# Side chains at a nanobody interface with a RelE/ParE family toxin

The starting design is a 118-residue nanobody (VHH) directed at a type II toxin-antitoxin system toxin of the RelE/ParE family, from Spartobacteria. All structures and binding effects here are model predictions, not experimental findings.

Target, possibly one domain of the protein: MHVELLRGAEADLLEVYVRLEEVRPGLGERFYRTLDAAFERLPNYPEMAPVYRGVYRRLVLRPFGFGIFYAIESDRLMVGAILDLRQDPESIERRLSR

Starting binder: QVKLEESGGGLVQAGGSLRLSCAASGRTFSILIMGWFRQTPGKERELVAAILWKNGSTHYADSVKGRFTISRDNAKSTVYLQMNSLKPEDTAVYYCAALEFRLGFSYWGPGTQVTVSS

Predicted structure:
Amino acid sequence: MHVELLRGAEADLLEVYVRLEEVRPGLGERFYRTLDAAFERLPNYPEMAPVYRGVYRRLVLRPFGFGIFYAIESDRLMVGAILDLRQDPESIERRLSR
Amino acid sequence: QVKLEESGGGLVQAGGSLRLSCAASGRTFSILIMGWFRQTPGKERELVAAILWKNGSTHYADSVKGRFTISRDNAKSTVYLQMNSLKPEDTAVYYCAALEFRLGFSYWGPGTQVTVSS
């Protein structure tokens, strides 16, 4: 089982990384290391995060407050979004509905 | 297994322009993001601009928005940074970097000096 980023999640990764680097140099790198550690764990425990909505499960990244939204499909973990959980819930739902 | 090589740096007067290039070779199909970072002595390097390799979406640091443009030529595996309206505070070593999924920004060029004189 392996982790795959869908196109929306790839764009999210860039957006989050850039935003954090603008807050402080090196913060985007710390975010990336936290994200990568989660991607290391998820294939071993694919159902560790609770179902959030429909097919999506939401893994919360501490201390950043971002959610990894993923679905399990055959032997893949499909990451559809990486979103700031402090934003408006309607914005999150629009991303998850396409 | 990705190698990056920058070019185009140099000395330029304030208000001038430079175009930096970064040629990527090796397993370039695995690149997710290409970025330009810069570093001045005594400070941490900072992200200047980044581009998603496949679809061309771009992002810029606030300090360079409207002045710098990142672009790519996937056929040549090359990214460019067009730097206009240069200021003395843009003086730095500029590094090209590539992000591969799961490896982060693991590939870095040796850097190219940009010096902006008043």
């Amino acid at each position: 089982m392996h982790v795959e980023l869908l196109r929306g999640a790839e764009a999210d990764l860039l957006e989050v990384y850039v935003r954090l680097e603008e807050v402080r140099p090196g913060l985007g790198e710390r975010f990336y290391r936290t994200l990568d550690a989660a991607f290391e764990r998820l294939p071993n425990y694919p159902e560790m995060a609770p179902v959030y909505r429909g097919v999506y499960r939401r893994l919360v990244l501490r201390p950043f407050g971002f959610g990894i939204f993923y679905a399990i499909e055959s032997d893949r973990l499909m990451v559809g979004a990486i979103l700031d959980l402090r934003q408006d819930p309607e914005s999150i739902e629009r991303r998850l509905s396409r | 297994q990705v190698k990056l090589e920058e070019s185009g740096g140099g000395l330029v007067q304030a208000g001038g322009s430079l175009r930096l290039s970064c040629a990527a070779s090796g397993r370039t199909f695995s690149i997710l993001i290409m970025g330009w970072f810069r570093q001045t002595p005594g400070k941490e390097r900072e992200l200047v601009a980044a581009i998603l390799w496949k679809n061309g979406s771009t992002h810029y640091a606030d300090s360079v928005k409207g002045r710098f443009t990142i672009s790519r030529d996937n056929a040549k595996s090359t990214v460019y940074l067009q730097m206009n309206s240069l200021k003395p505070e843009d003086t730095a070593v500029y590094y090209c970097a590539a992000l591969e999924f799961r490896l982060g920004f693991s590939y870095w060029g040796p850097g190219t000096q940009v010096t902006v004189s008043s």

Residues are numbered sequentially along each chain, not by an antibody scheme.

The binder sits on a largely helical surface. In CDR1, Leu32 and Ile33 meet target Glu10 and Leu14, respectively. CDR2 residues Leu52 and His59 cover the target helix from Glu10 to Val18. Framework Leu47 lies against target Val18 and Glu21, while framework Asp62 sits near the like-charged target Glu22. In CDR3, Phe101 reaches target Val3, Leu5 and Phe39, Arg102 pairs with target Asp36 and Glu40, and Leu99 and Phe105 meet target Tyr32 and Tyr17, respectively.

Each mutant changes the binder and is compared with the working design, the best one so far.

## Mutant 1

Binder Leu32 rests against target Glu10. Does arginine in place of Leu32 improve binding, or is it a liability?

Prediction: It's a liability. The arginine forms a salt bridge with target Glu10, but an exposed charge pair may not repay the loss of leucine's compact packing.

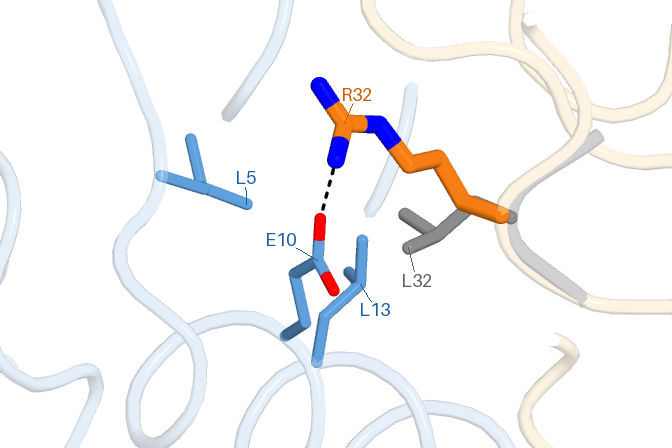
Arginine in place of Leu32 near target Leu5, Glu10 and Leu13, with the old side chain gray, the new one orange and target residues blue. In every panel, a dashed line is a polar contact in that particular model; the text follows the consensus of the predictions, so the two can differ.

## Mutant 2

Binder Gly104 only grazes target Tyr32. Does alanine in place of Gly104 make a weaker binder?

Prediction: Yes, weaker. The model finds no reliable binding position. CDR3 may need glycine's backbone freedom, or lack room for a methyl group.

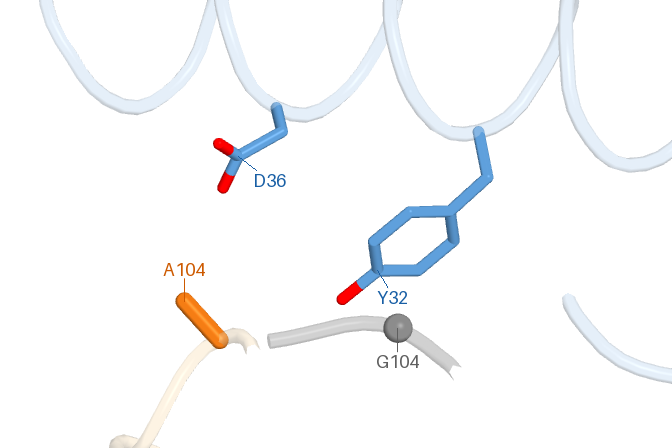
Alanine in place of Gly104, laid onto the earlier pose, with target Tyr32 and Asp36.

## Mutant 3

Binder Phe101 nestles among target Val3, Leu5 and Phe39. With tyrosine in place of Phe101, where does the mutant land relative to the working design?

Prediction: Below it. Its placement is uncertain, but the added hydroxyl plausibly suits this nonpolar patch poorly.

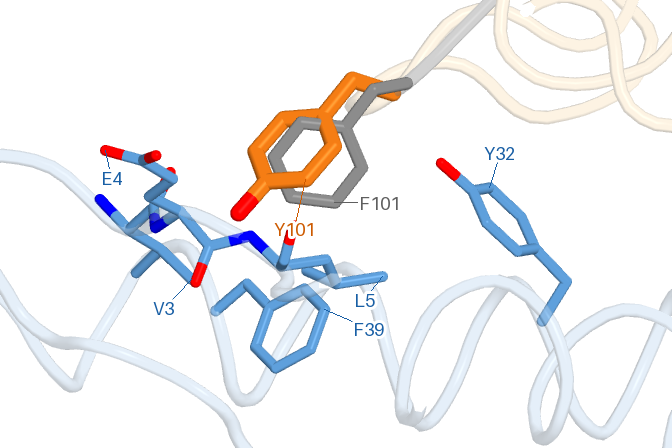
Tyrosine in place of Phe101, with target Val3, Leu5, Tyr32 and Phe39.

## Mutant 4

Binder Arg102 forms salt bridges with target Asp36 and Glu40, lies against Phe39 and makes a backbone hydrogen bond with Tyr32. Is leucine in place of Arg102 an improvement?

Prediction: No, it's a step backward. Leucine keeps only the contact with target Phe39, suggesting that nonpolar packing cannot replace the polar interactions.

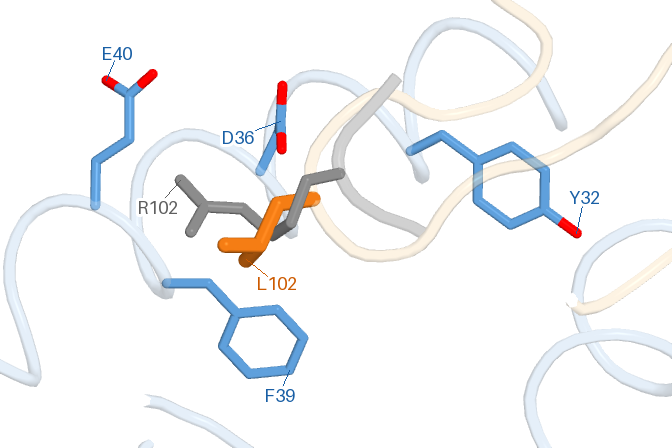
Leucine in place of Arg102, with target Tyr32, Asp36, Phe39 and Glu40.

## Mutant 5

Binder Ile33 touches target Leu14. Does leucine in place of Ile33 help binding or hurt it?

Prediction: It hurts. No dependable pose emerges. The two residues are isomers, so shape, perhaps isoleucine's branch next to the backbone, is the likely issue.

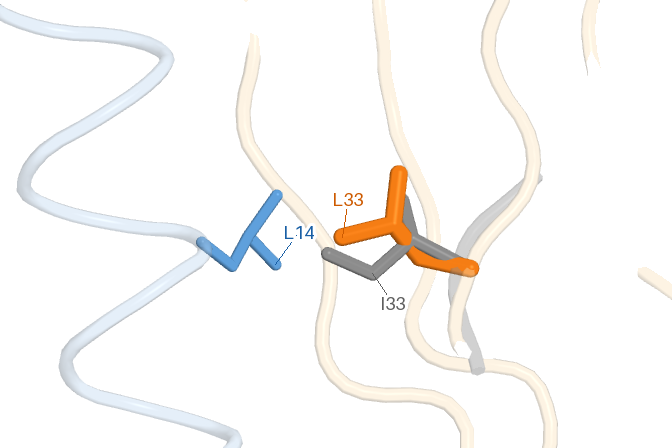
Leucine in place of Ile33, with target Leu14.

## Mutant 6

Binder Leu99 contacts target Tyr32, and Arg102 pairs with target Asp36 and Glu40. Do threonine in place of Leu99 and asparagine in place of Arg102 weaken binding?

Prediction: Yes, greatly. The binder cannot be placed with confidence, and this pair alone cannot show which change is responsible.

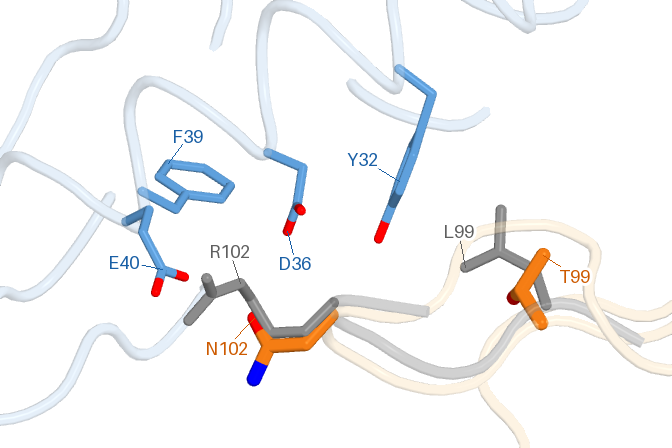
Threonine in place of Leu99 and asparagine in place of Arg102, laid onto the earlier pose, with target Tyr32, Asp36, Phe39 and Glu40.

## Mutant 7

Binder Arg102 spans target Asp36, Phe39 and Glu40. With only asparagine in place of Arg102, where does the mutant land?

Prediction: Far below the working design. The pose is again uncertain, and this change suffices for a large loss without Thr99. Short, neutral asparagine probably supplies neither arginine's charge pairing nor leucine's packing.

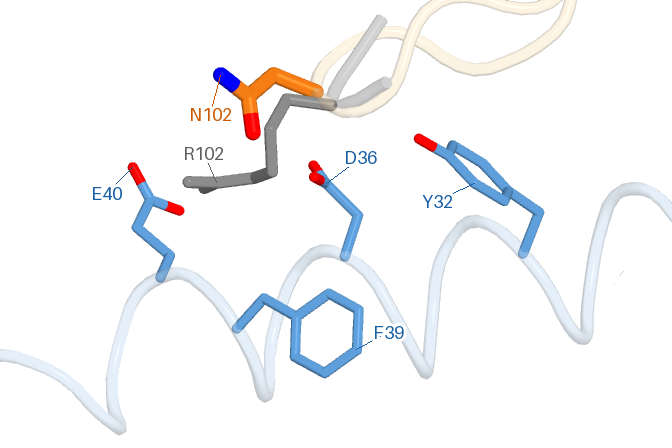
Asparagine in place of Arg102, with target Tyr32, Asp36, Phe39 and Glu40.

## Mutant 8

Binder Leu32 meets target Glu10, and Leu99 meets target Tyr32. Are isoleucine in place of Leu32 and glutamine in place of Leu99 an improvement?

Prediction: No, they're about on par, and neither is kept. Both contacts survive, and binder Ile32 and Ile33 now reach target Leu13. Binder Leu47, however, leaves target Val18 and Glu21, and Arg102 loses its backbone hydrogen bond. Gains and losses may cancel.

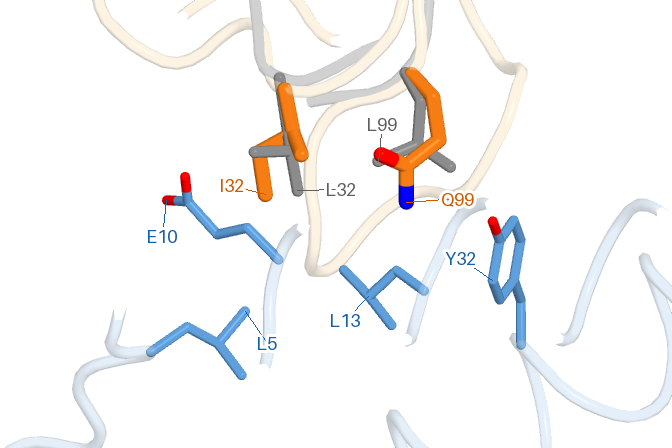
Isoleucine in place of Leu32 and glutamine in place of Leu99, with target Leu5, Glu10, Leu13 and Tyr32.

## Mutant 9

Binder Phe105 leans on target Tyr17. Is tyrosine in place of Phe105 an asset or a liability?

Prediction: A liability. The pose shifts, and the new ring leaves target Tyr17 and merely brushes target Arg33. Binder Ile33 takes over the Tyr17 contact, while Leu32 loses target Glu10. The original arrangement may not accommodate the hydroxyl.

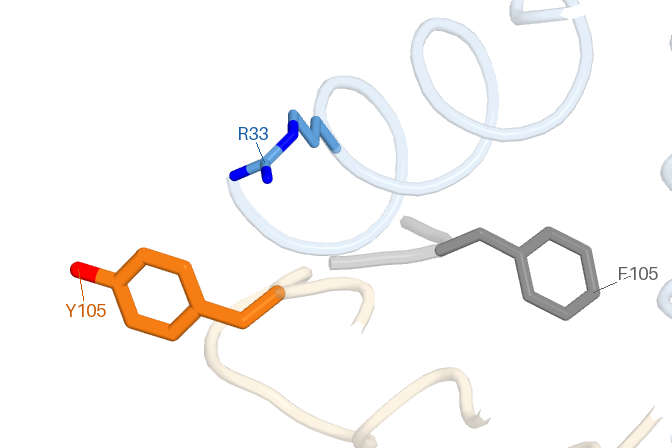
Tyrosine in place of Phe105, with the old binder laid onto the new pose and target Arg33 drawn.

## Mutant 10

Binder Asn55 has no consistent target contact, whereas Arg102 pairs with target Asp36 and Glu40. Do methionine in place of Asn55 and tyrosine in place of Arg102 make a weaker binder?

Prediction: Yes, weaker. Met55 reaches target Arg7, and Tyr102 lies against target Glu40 without a salt bridge. Lost charge pairing would fit the earlier results, though neither change is tested alone.

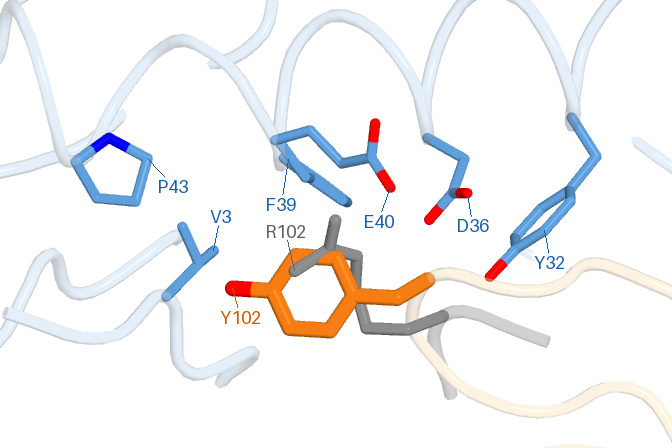
Tyrosine in place of Arg102, with target Tyr32, Asp36, Phe39 and Glu40.

## Mutant 11

Binder Asn55 makes no lasting contact, and Ser57 skims target Leu14. With glycine in place of Asn55 and aspartate in place of Ser57, where does the mutant land?

Prediction: Above the working design, so both changes carry forward. Gly55 lightly touches target Arg7, and Asp57 grazes target Ala11 and Leu14. These faint contacts explain little. Glycine may ease the CDR2 turn, or aspartate may benefit from target Arg7 nearby, but their effects cannot be separated.

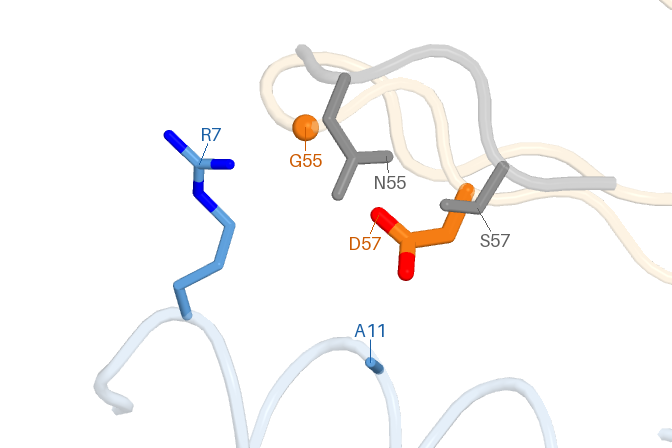
Glycine in place of Asn55 and aspartate in place of Ser57, with target Arg7 and Ala11.

## Mutant 12

Binder Thr58 has only marginal contact with target Leu14. Is glutamine in place of Thr58 an improvement?

Prediction: Yes, an improvement, and it joins the working design. Gln58 has no persistent target partner, so the contacts do not explain the gain.

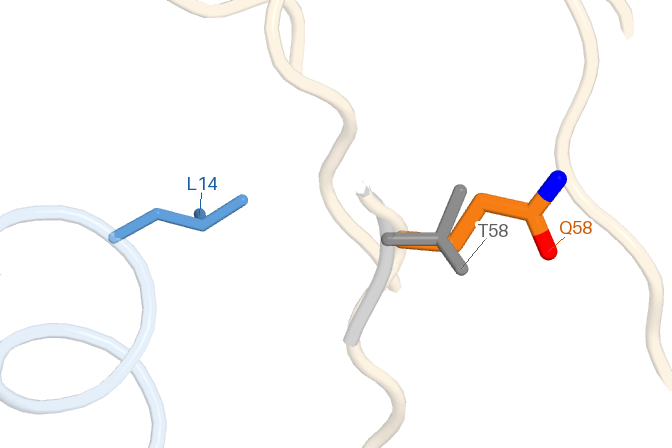
Glutamine in place of Thr58, with target Leu14.

## Mutant 13

Binder Leu52 covers target Glu10, Ala11 and Leu14, while Leu103 grazes target Tyr32. Do threonine in place of Leu52 and glycine in place of Leu103 help or hurt?

Prediction: They hurt badly. Thr52 hydrogen-bonds to target Glu10 but loses Ala11, and Gly103 stays peripheral. Binder Lys54 and Gly55 gain backbone hydrogen bonds to the target, yet these apparently cannot offset lost packing, including that of binder Leu32 and Leu47.

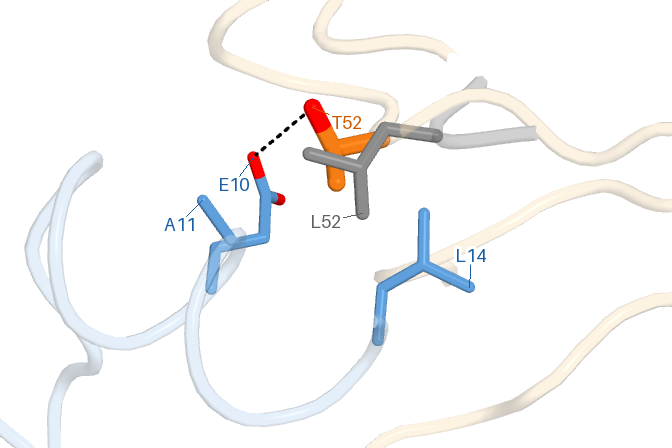
Threonine in place of Leu52, with target Glu10, Ala11 and Leu14.

## Mutant 14

Binder Leu52 lies across target Glu10, Ala11 and Leu14. Does threonine in place of Leu52, on its own, weaken binding?

Prediction: Yes, severely, even with Leu103 intact. Target Ala11 is again uncovered, and binder Leu32, His59 and Arg102 each lose packing, although Asp57 gains a salt bridge with target Arg7. Leucine's nonpolar bulk probably helps seat the whole binder.

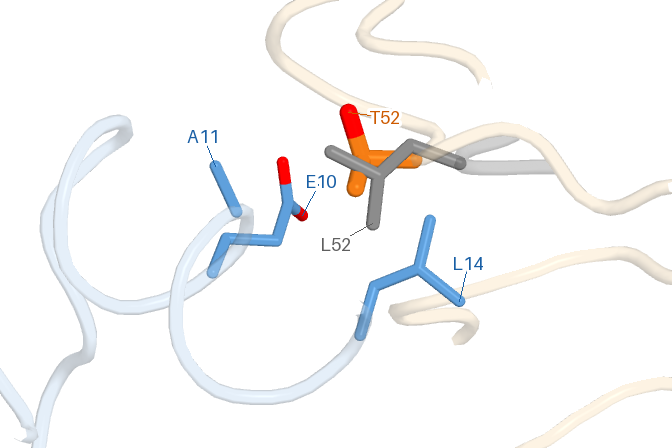
The single change of threonine in place of Leu52, with target Glu10, Ala11 and Leu14.

## Mutant 15

Binder His59 sits against target Leu14, Glu15 and Val18. With arginine in place of His59, where does the mutant land?

Prediction: Above the working design, which now takes on Arg59. Arginine keeps those contacts and adds a salt bridge with target Glu15. Its long stem likely preserves the packing while its charged tip complements the acid.

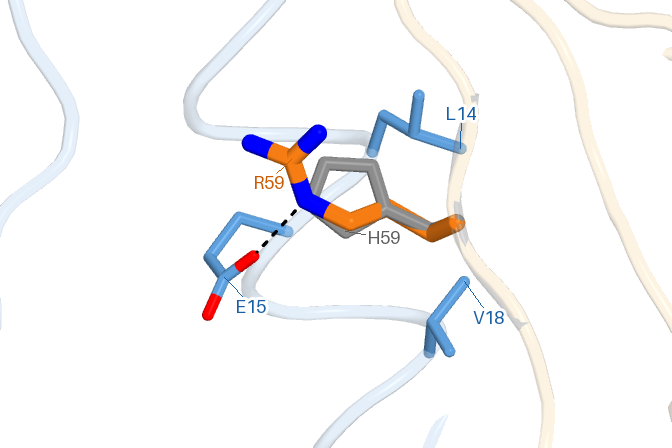
Arginine in place of His59, with target Leu14, Glu15 and Val18.

## Mutant 16

Binder Ile33 now touches target Leu13 and Leu14, and Leu99 touches target Tyr32. Are valine in place of Ile33 and phenylalanine in place of Leu99 an improvement?

Prediction: No, they're roughly level with the working design and are not kept. Val33 retains only target Leu14, while Phe99 spreads over target Leu13, Tyr17 and Tyr32. The larger ring may fill in for the smaller valine.

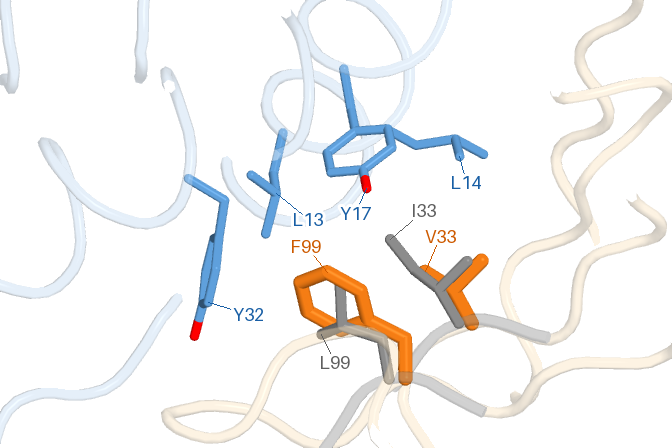
Valine in place of Ile33 and phenylalanine in place of Leu99, with target Leu13, Leu14, Tyr17 and Tyr32.

## Mutant 17

Binder Phe101 still contacts target Val3, Leu5 and Phe39. With CDR2 now altered, does tyrosine in place of Phe101 improve binding, or is it a liability?

Prediction: It's a liability here too. Tyr101 keeps only target Leu5, and neighboring Arg102 loses its packing against target Asp36 and Phe39. The hydroxyl probably stops the ring from settling into the patch.

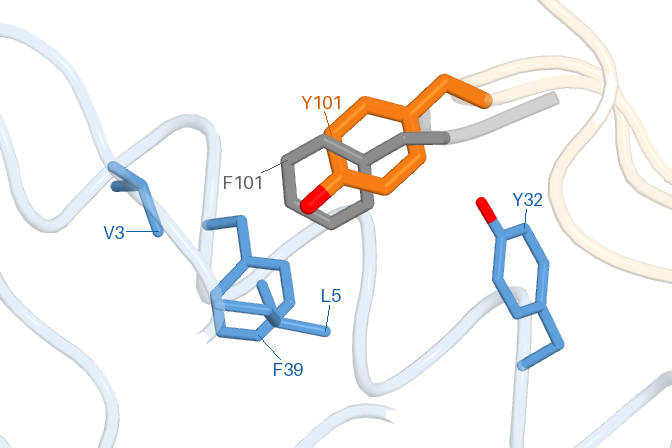
Tyrosine in place of Phe101, with target Val3, Leu5, Tyr32 and Phe39.

## Mutant 18

Binder Arg102 engages target Tyr32, Asp36, Phe39 and Glu40. Does tryptophan in place of Arg102 make a weaker binder?

Prediction: Yes, weaker. The backbone hydrogen bond with target Tyr32 and the Phe39 contact remain, but the salt bridges vanish and binder Phe101 loses target Val3. Even a large ring seems no substitute for the charge.

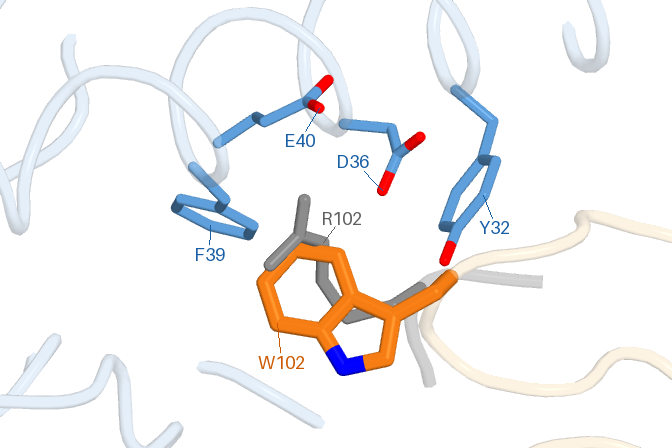
Tryptophan in place of Arg102, with target Tyr32, Asp36, Phe39 and Glu40.

## Mutant 19

Binder Leu103 brushes target Tyr32. With isoleucine in place of Leu103, where does the mutant land?

Prediction: About on par, so Leu103 stays. Ile103 makes a backbone hydrogen bond with target Arg33 without evident benefit. This side chain probably matters little to the interface.

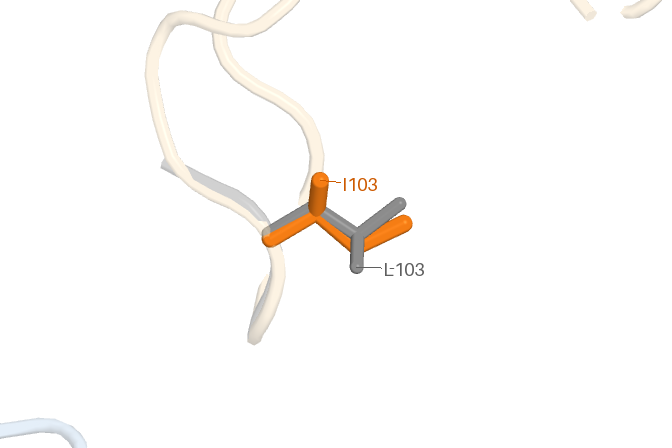
Isoleucine in place of Leu103, with no target residue close enough to be drawn.

## What this target wants from a binder

The best design overall is mutant 15, which carries Gly55, Asp57, Gln58 and Arg59, all in CDR2. Its interface is modelled with confidence, and it is predicted to bind far better than the starting design.

Final binder: QVKLEESGGGLVQAGGSLRLSCAASGRTFSILIMGWFRQTPGKERELVAAILWKGGDQRYADSVKGRFTISRDNAKSTVYLQMNSLKPEDTAVYYCAALEFRLGFSYWGPGTQVTVSS

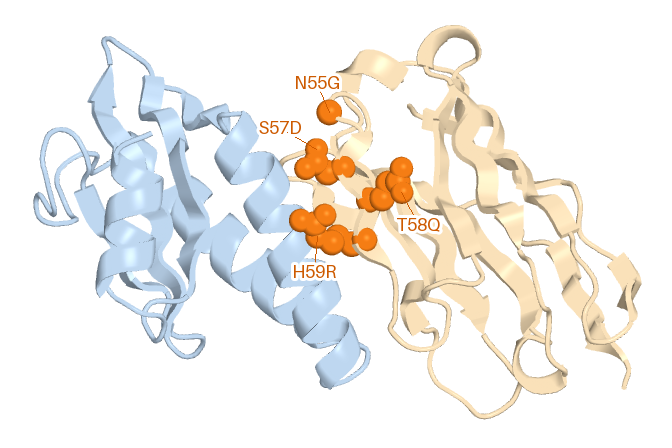
The final complex, with the target pale blue, the binder pale orange and side chains that differ from the start as orange spheres.

The predictions favor long, positive side chains where target acids border nonpolar residues: binder Arg102 at target Asp36, Glu40 and Phe39, and binder Arg59 at target Glu15, Leu14 and Val18. A nearby acid is not enough, since arginine at binder position 32 fares worse despite its salt bridge.

They also favor well-fitted nonpolar side chains: binder Leu52 over target Ala11 and Leu14, Phe101 among target Val3, Leu5 and Phe39, Phe105 against target Tyr17, and Ile33 beside target Leu13 and Leu14. Binder positions 99 and 103 look more tolerant, though the evidence for 99 comes from paired changes. Gly55 with Asp57, and Gln58, are favored for reasons the contacts leave unclear.

The changes to avoid, by these predictions, are removing the charge at binder position 102, making 52 small and polar, adding a hydroxyl to the rings at 101 or 105, and putting leucine at 33 or alanine at 104.